Mutating an antibody Fv against a Pseudoalteromonas MliC family protein

The target is an MliC family protein from an unclassified Pseudoalteromonas: MTKGLFLAIPAALILSACNELPKTQEGNAAINYHCDSGAVFSVRIDAESATLTLGLATHTLIGERAASGAKYSNEELTFWGKGDNSILMLNDETWQCQRSD

The starting Fv, with its heavy (HC) and light (LC) chains each numbered sequentially: VH: EVQLVESGGGLVQPGGSLRLSCAASGFTFSDYQMNWVRQAPGKGLEWVGEIRDKIYRYTTHYAESVKGRFTISRDDSKNSLYLQMNSLKTEDTAVYYCARLGENVYESSNEETYGGPWGQGTTVTVSS VL: DIVMTQTPLSLSVTPGQPASISCKSSQSFGNEMEGGNFNWVLQKPGQSPQRLIYELSNRVSGVPDRFSGSGSGTDFTLKISRVEAEDVGVYYCMQEISVITFGQGTKLEIK

Modelled complex:
Amino acid sequence: MTKGLFLAIPAALILSACNELPKTQEGNAAINYHCDSGAVFSVRIDAESATLTLGLATHTLIGERAASGAKYSNEELTFWGKGDNSILMLNDETWQCQRSD
Amino acid sequence: EVQLVESGGGLVQPGGSLRLSCAASGFTFSDYQMNWVRQAPGKGLEWVGEIRDKIYRYTTHYAESVKGRFTISRDDSKNSLYLQMNSLKTEDTAVYYCARLGENVYESSNEETYGGPWGQGTTVTVSS
Amino acid sequence: DIVMTQTPLSLSVTPGQPASISCKSSQSFGNEMEGGNFNWVLQKPGQSPQRLIYELSNRVSGVPDRFSGSGSGTDFTLKISRVEAEDVGVYYCMQEISVITFGQGTKLEIK
């Protein structure tokens, strides 16, 4: 991950009054998926949290314990990725998804 | 070739401490979570714990039997995994294996080794 | 933690005959991703363990096609359609959902 290497610049260290453009670190890249539902989404992982973009909506997800891969959820949806595959659970549906990069 | 080699096992008294090392080669160590698994004499396999890669900020998890006594760490610049064992008990007597067991979501284009390596093990004996 | 219970704990099989090992989990594997965290591990005599089956039913490279894994929910099975002498060892089911746990192991011997 030569271009995605983490920098020591935390995105959330700026007080809310200085939120013109939150400082983001050059870190983990977004991973793009396409699903059997026809949906596409992206996810960016930063340790205990992840940002998932589905359509125009952006979701902040919190990490869950998984021994393999990456699992993140909030009240609305759950993302679980492993290798080239992932699932996205929402609205009582589970979409089977694959990395599109 | 992809290899893991454990070292640091030995004889230690109950209540003592010991540090195990695992040297990795033949793969990009920093991209993978790592695990310790142990096997008591004549017994089955018992997972000891894991340490995630840098994407997950090296978070660790432990089996309840060792939590609070064992600490897993890694040094990616040295391709090395460590297990610090404190307050050792006789039931900690086992062969200790390091193993690459989990998968990554970011390096999906890399060939995954489905039979990811296990080391040959290092023996820890805890007795008076 | 998810408890994995294997039966039988020991098998003695005539060469050429089939063998079947069962693994029951204390918690249901309710979706495809959870099922994909079910594995079988083989430890041959005098060797380190090594993964045999990953993601429920996929054979690791070099594993003969006489080995097959299957299951869902709480019930999982490893089948060997025709046991050979090289198949001796201890077979463990392994799950990697939230932490890693192993079954007790099933020792396979040739009778």

All structures and binding effects described here are computed predictions, and none has been measured at the bench.

The likely effect of HC S108I, in CDR-H3, is that binding gets neither stronger nor weaker. The serine hydrogen-bonds to target D84, whereas isoleucine has no hydroxyl and only grazes that residue. The bond appears dispensable, and the starting design remains our reference.

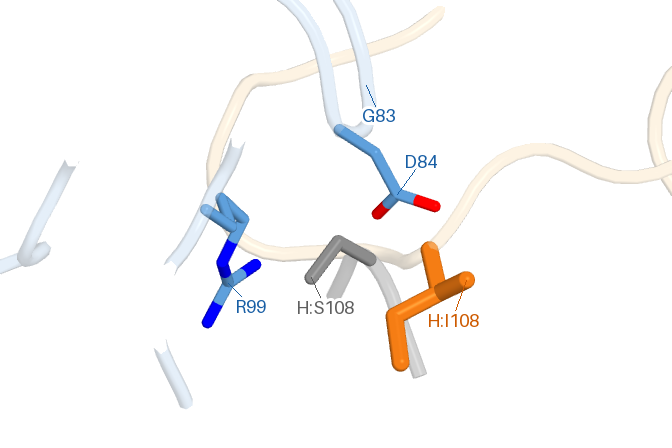
HC S108I beside target G83, D84 and R99, with the old side chain gray, the new one orange and target residues blue. The close-ups each come from a single predicted structure, whose polar contacts are dashed; the text goes by what most predictions agree on, which may be fewer bonds.

In summary, HC Y56G is predicted to be a neutral change. Removing this CDR-H2 ring ends its packing against target A70. HC Y106 also loses its bond to the target A29 backbone and LC E34 leaves target W80, while HC V105 picks up target I45. That gain may compensate, or the lost contacts may be worth little. We keep the tyrosine.

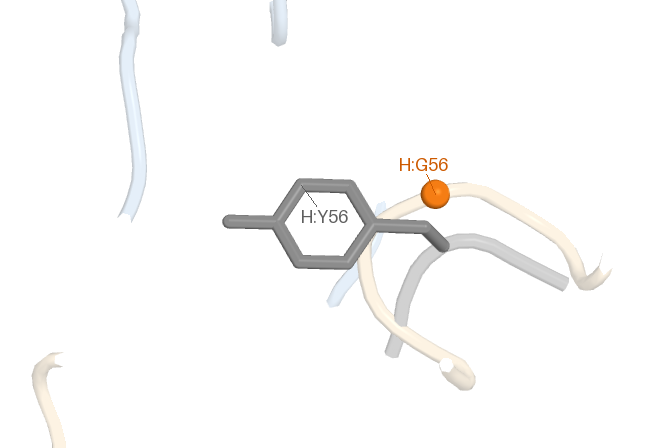
HC Y56G, with the old binder laid onto the new pose and no target residue near enough to draw.

The computed binding call for HC I55V, also in CDR-H2, is no change. Isoleucine only brushes target I45 and A47. The smaller valine rests against I45 and makes a main-chain hydrogen bond with A47, and HC E103 gains contact with target G83. The closer fit brings no evident benefit, so the reference stands.

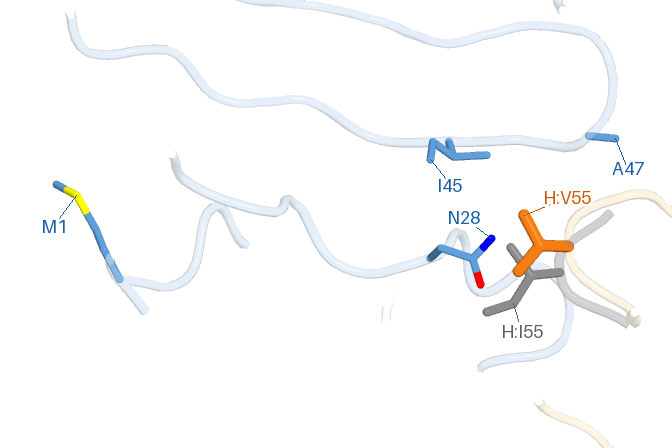
HC I55V with target N28, I45 and A47.

For HC Y106H, predicted binding is steady. The CDR-H3 tyrosine lies against target A29, I31 and I45 and hydrogen-bonds to the backbones of A29 and I45. Histidine gives this up for a glancing contact with target R99, and the bond from HC S108 to target D84 goes too. The contacts do not explain why this costs so little. The variant is not carried forward.

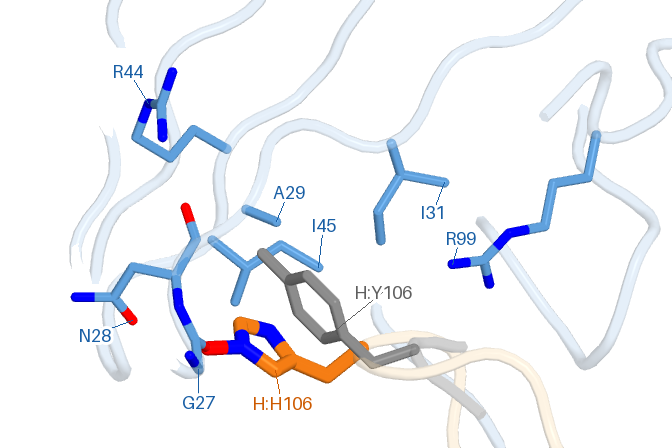
HC Y106H among target residues including A29, I31, I45 and R99.

LC E32P, in CDR-L1, is expected to make binding stronger. Glutamate and proline each pack against target Q96, so no new contact accounts for the gain. Proline restricts the backbone and may hold the loop in a useful shape, though removing the negative charge could also matter. This variant becomes the reference.

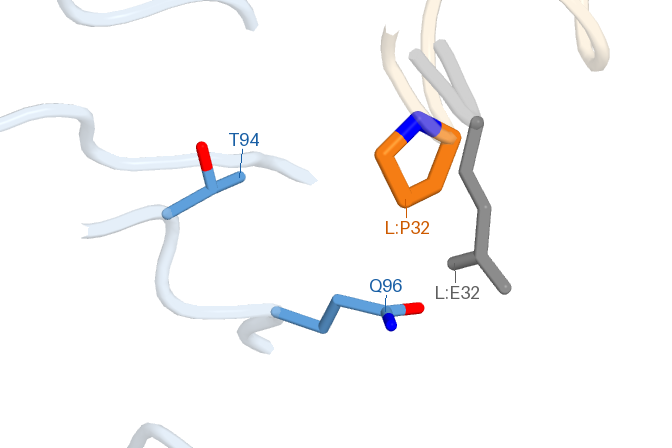
LC E32P next to target T94 and Q96.

On that background, HC S108Y amounts to a neutral change in the prediction. Tyrosine trades the serine's hydrogen bond to target D84 for packing against D84 and R99 and a bond to the target D101 backbone. Meanwhile LC M33 loses contact with target K82. With serine, isoleucine and tyrosine all tolerated, the position looks permissive, and serine stays.

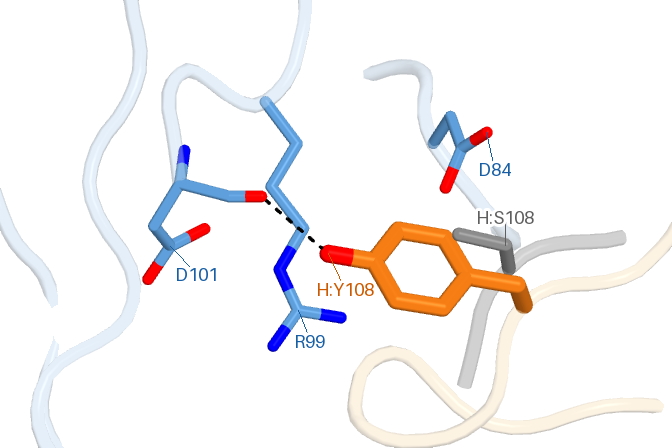
HC S108Y with target D84, R99 and D101.

The modelled binding call for LC E96R, in CDR-L3, is a large loss. The glutamate sits against target S68 and forms a salt bridge with target K82. Arginine would put a positive charge by that lysine, so repulsion is a reasonable guess, but the variant cannot be placed reliably enough to read its contacts. The reference is unchanged.

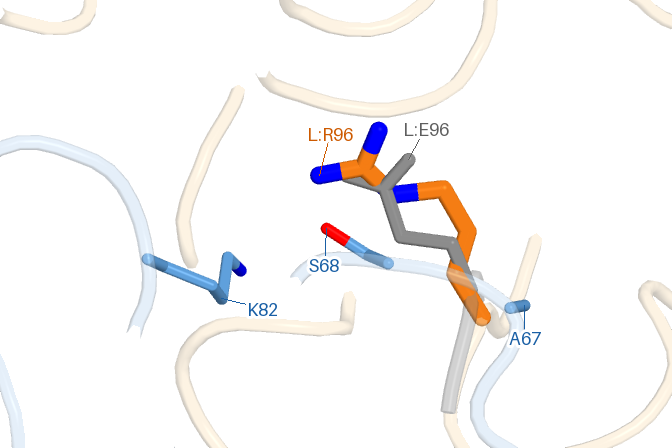
LC E96R with target A67, S68 and K82.

For LC E96W, predicted binding is much lower. Tryptophan still touches target S68 but cannot form the salt bridge. The heavy chain suffers too: HC V105 loses its bond to target R99, HC Y106 its bond to target A29, and HC Y114 its packing against target K82. Since a neutral replacement also fares badly, repulsion is unlikely to be the whole story. Losing the carboxylate, adding bulk, or both could explain these two variants. We keep the glutamate.

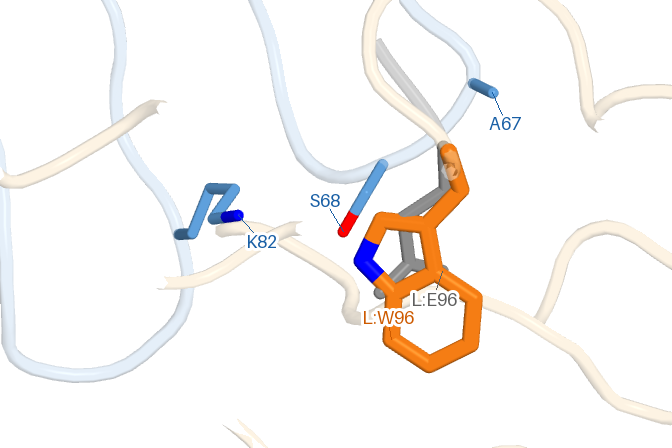
LC E96W with target A67, S68 and K82.

The expected effect of LC N31Y is weaker binding. This CDR-L1 asparagine packs against target I87, whereas tyrosine only skims target Q96, leaving LC P32 to take up I87. LC E34 comes off target W80, HC Y114 comes off target K82, and hydrogen bonding to the target G83 backbone passes from HC N104 to HC E103. The ring probably disturbs the loop's fit against the target's strands, and the mutation is dropped.

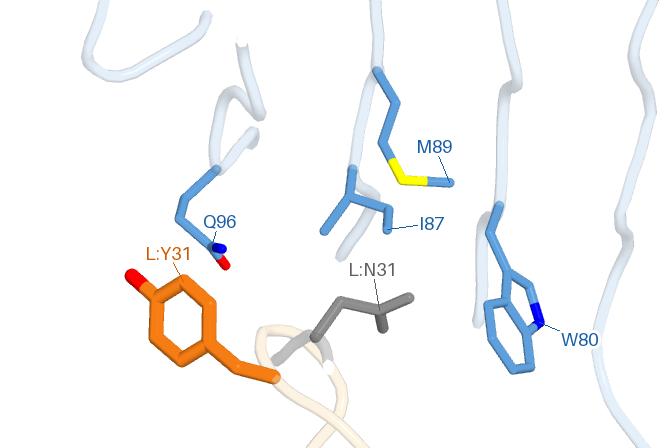
LC N31Y near target W80, I87, M89 and Q96.

In short, LC N37S is a predicted improvement. Serine keeps the hydrogen bond that this CDR-L1 asparagine makes to target K82. Elsewhere there are only losses: HC Y106 releases target I45 and its bond to the A29 backbone, and HC Y114 leaves target K82. A shorter polar group may accommodate the lysine more easily, but the contacts alone do not explain the gain. The reference now carries LC E32P/N37S.

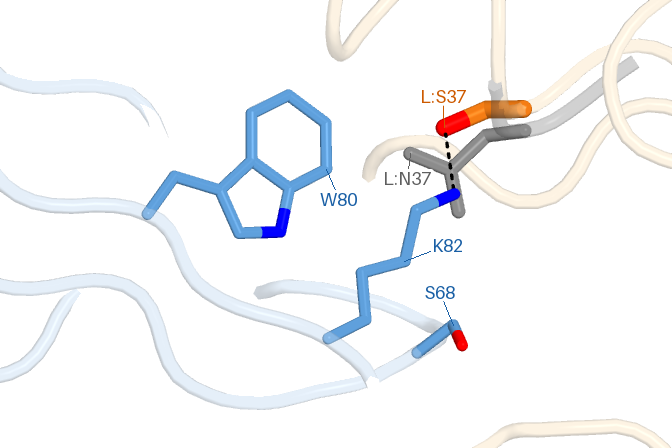
LC N37S with target S68, W80 and K82.

The computed call for HC E103V, in CDR-H3, is a gain in binding. The hydrogen bonds to target S68 and G69 come from this residue's main chain and survive the swap. Further along the loop, HC S108 lets go of target D84, while HC S109 forms bonds to D84 and the target K82 backbone. A nonpolar, beta-branched side chain may favor this loop arrangement and spare the cost of desolvating a carboxylate. The mutation joins the reference.

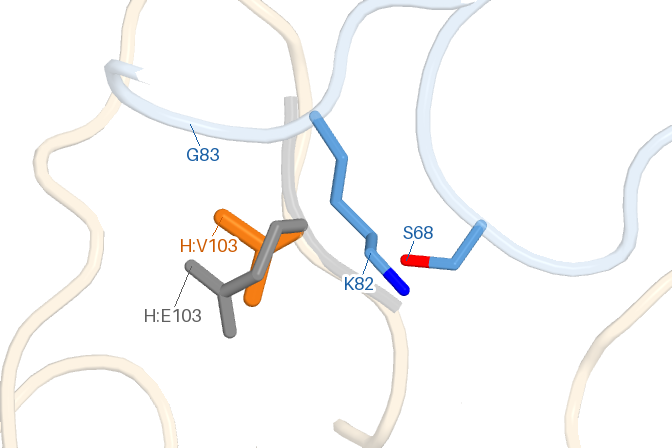
HC E103V beside target S68, K82 and G83.

For HC V103T, modelled binding is lower. Threonine has nearly the shape of valine, keeps the main-chain bonds and adds a side-chain bond to target S68. Around it, HC V105 gains target A70, the backbone bond to target R99 moves from HC E107 to HC Y106, and HC S108 regains target D84 as the HC S109 backbone releases it. Valine thus outperforms both glutamate and threonine, suggesting that a nonpolar group is worth more here than an extra hydrogen bond. Valine stays.

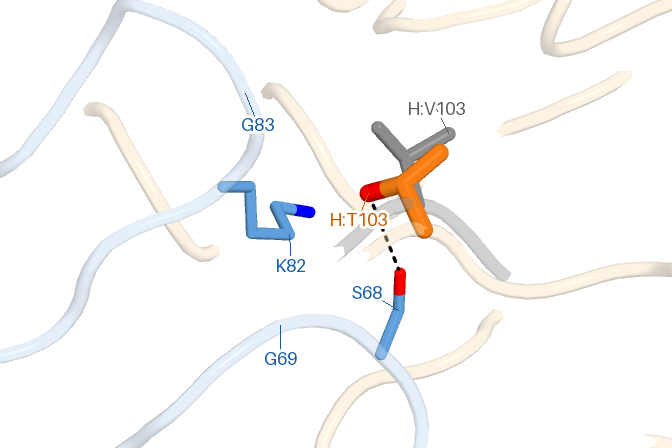
HC V103T beside target S68, G69, K82 and G83.

HC E107V is expected to leave binding neither stronger nor weaker. This CDR-H3 glutamate bonds to target R99 through its backbone, while valine makes only marginal contact with target G83, D84 and R99. HC S109 gains packing against target G83 but loses its bond to the K82 backbone. These shifts may cancel, and the reference holds.

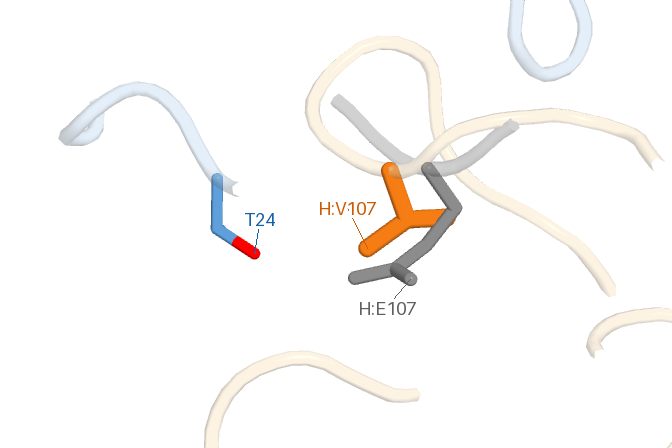
HC E107V with target T24.

Overall, HC I55T is a neutral change by prediction. In the current reference the isoleucine has a main-chain bond with target A47, whereas threonine only lightly touches target N28, I45 and A47. Together with the valine variant, this suggests that making or breaking that bond matters little. Isoleucine is retained.

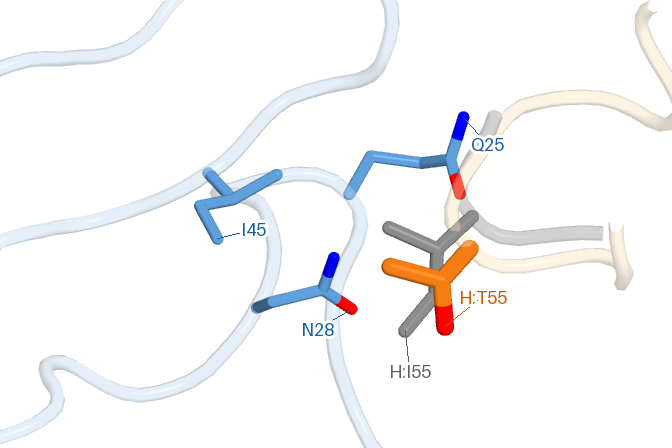
HC I55T near target Q25, N28 and I45.

The predicted binding call for HC R52K, in CDR-H2, is no change. Arginine hydrogen-bonds to the backbones of target A66 and G69, and lysine keeps only the A66 bond. A long, positive donor reaching this target loop may be sufficient. The reference keeps its arginine.

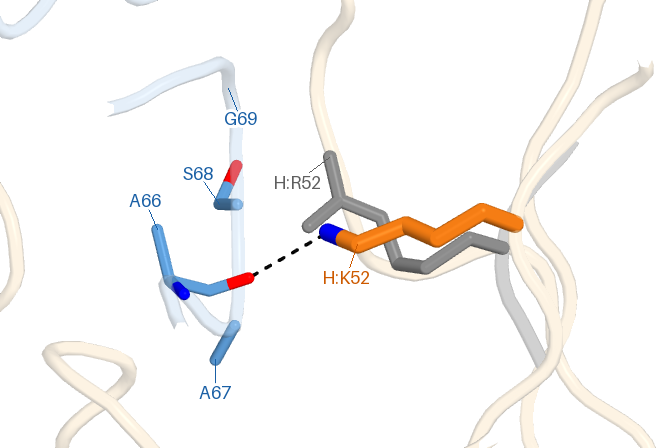
HC R52K alongside target A66, A67, S68 and G69.

The best design combines HC E103V with LC E32P/N37S and is predicted to bind far better than the start: VH: EVQLVESGGGLVQPGGSLRLSCAASGFTFSDYQMNWVRQAPGKGLEWVGEIRDKIYRYTTHYAESVKGRFTISRDDSKNSLYLQMNSLKTEDTAVYYCARLGVNVYESSNEETYGGPWGQGTTVTVSS VL: DIVMTQTPLSLSVTPGQPASISCKSSQSFGNPMEGGSFNWVLQKPGQSPQRLIYELSNRVSGVPDRFSGSGSGTDFTLKISRVEAEDVGVYYCMQEISVITFGQGTKLEIK

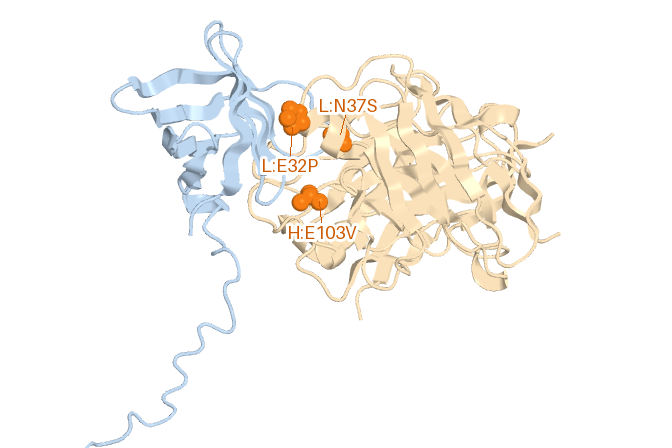
The final complex, with the target pale blue, the binder pale orange and the side chains that differ from the start as orange spheres.

The predictions favor a binder that grips the target loop from R65 to G69 and the surface around target W80 and K82. HC Q33 and HC R52 offer hydrogen-bonding side chains to that loop's backbone, while HC V103 and LC I97 engage it through their main chains. LC M33 lays a flexible hydrophobic group across target W80, K82 and I87, HC V105 and Y106 cover target I31, and HC R57 pairs with target D46. Most of these positions are never mutated here, so their roles rest on the modelled structure alone.

The clearest predicted preference is for glutamate at LC 96, although its salt bridge to target K82 is no longer evident in the final model. The predictions also favor proline at LC 32, a small polar serine at LC 37, a compact nonpolar valine at HC 103, and asparagine over tyrosine at LC 31. HC 52, 55, 56, 106, 107 and 108 tolerate the replacements tried without benefiting from them. The things to avoid appear to be a bulky or positive residue at LC 96, a large ring at LC 31 and a polar side chain at HC 103, even one that adds a hydrogen bond.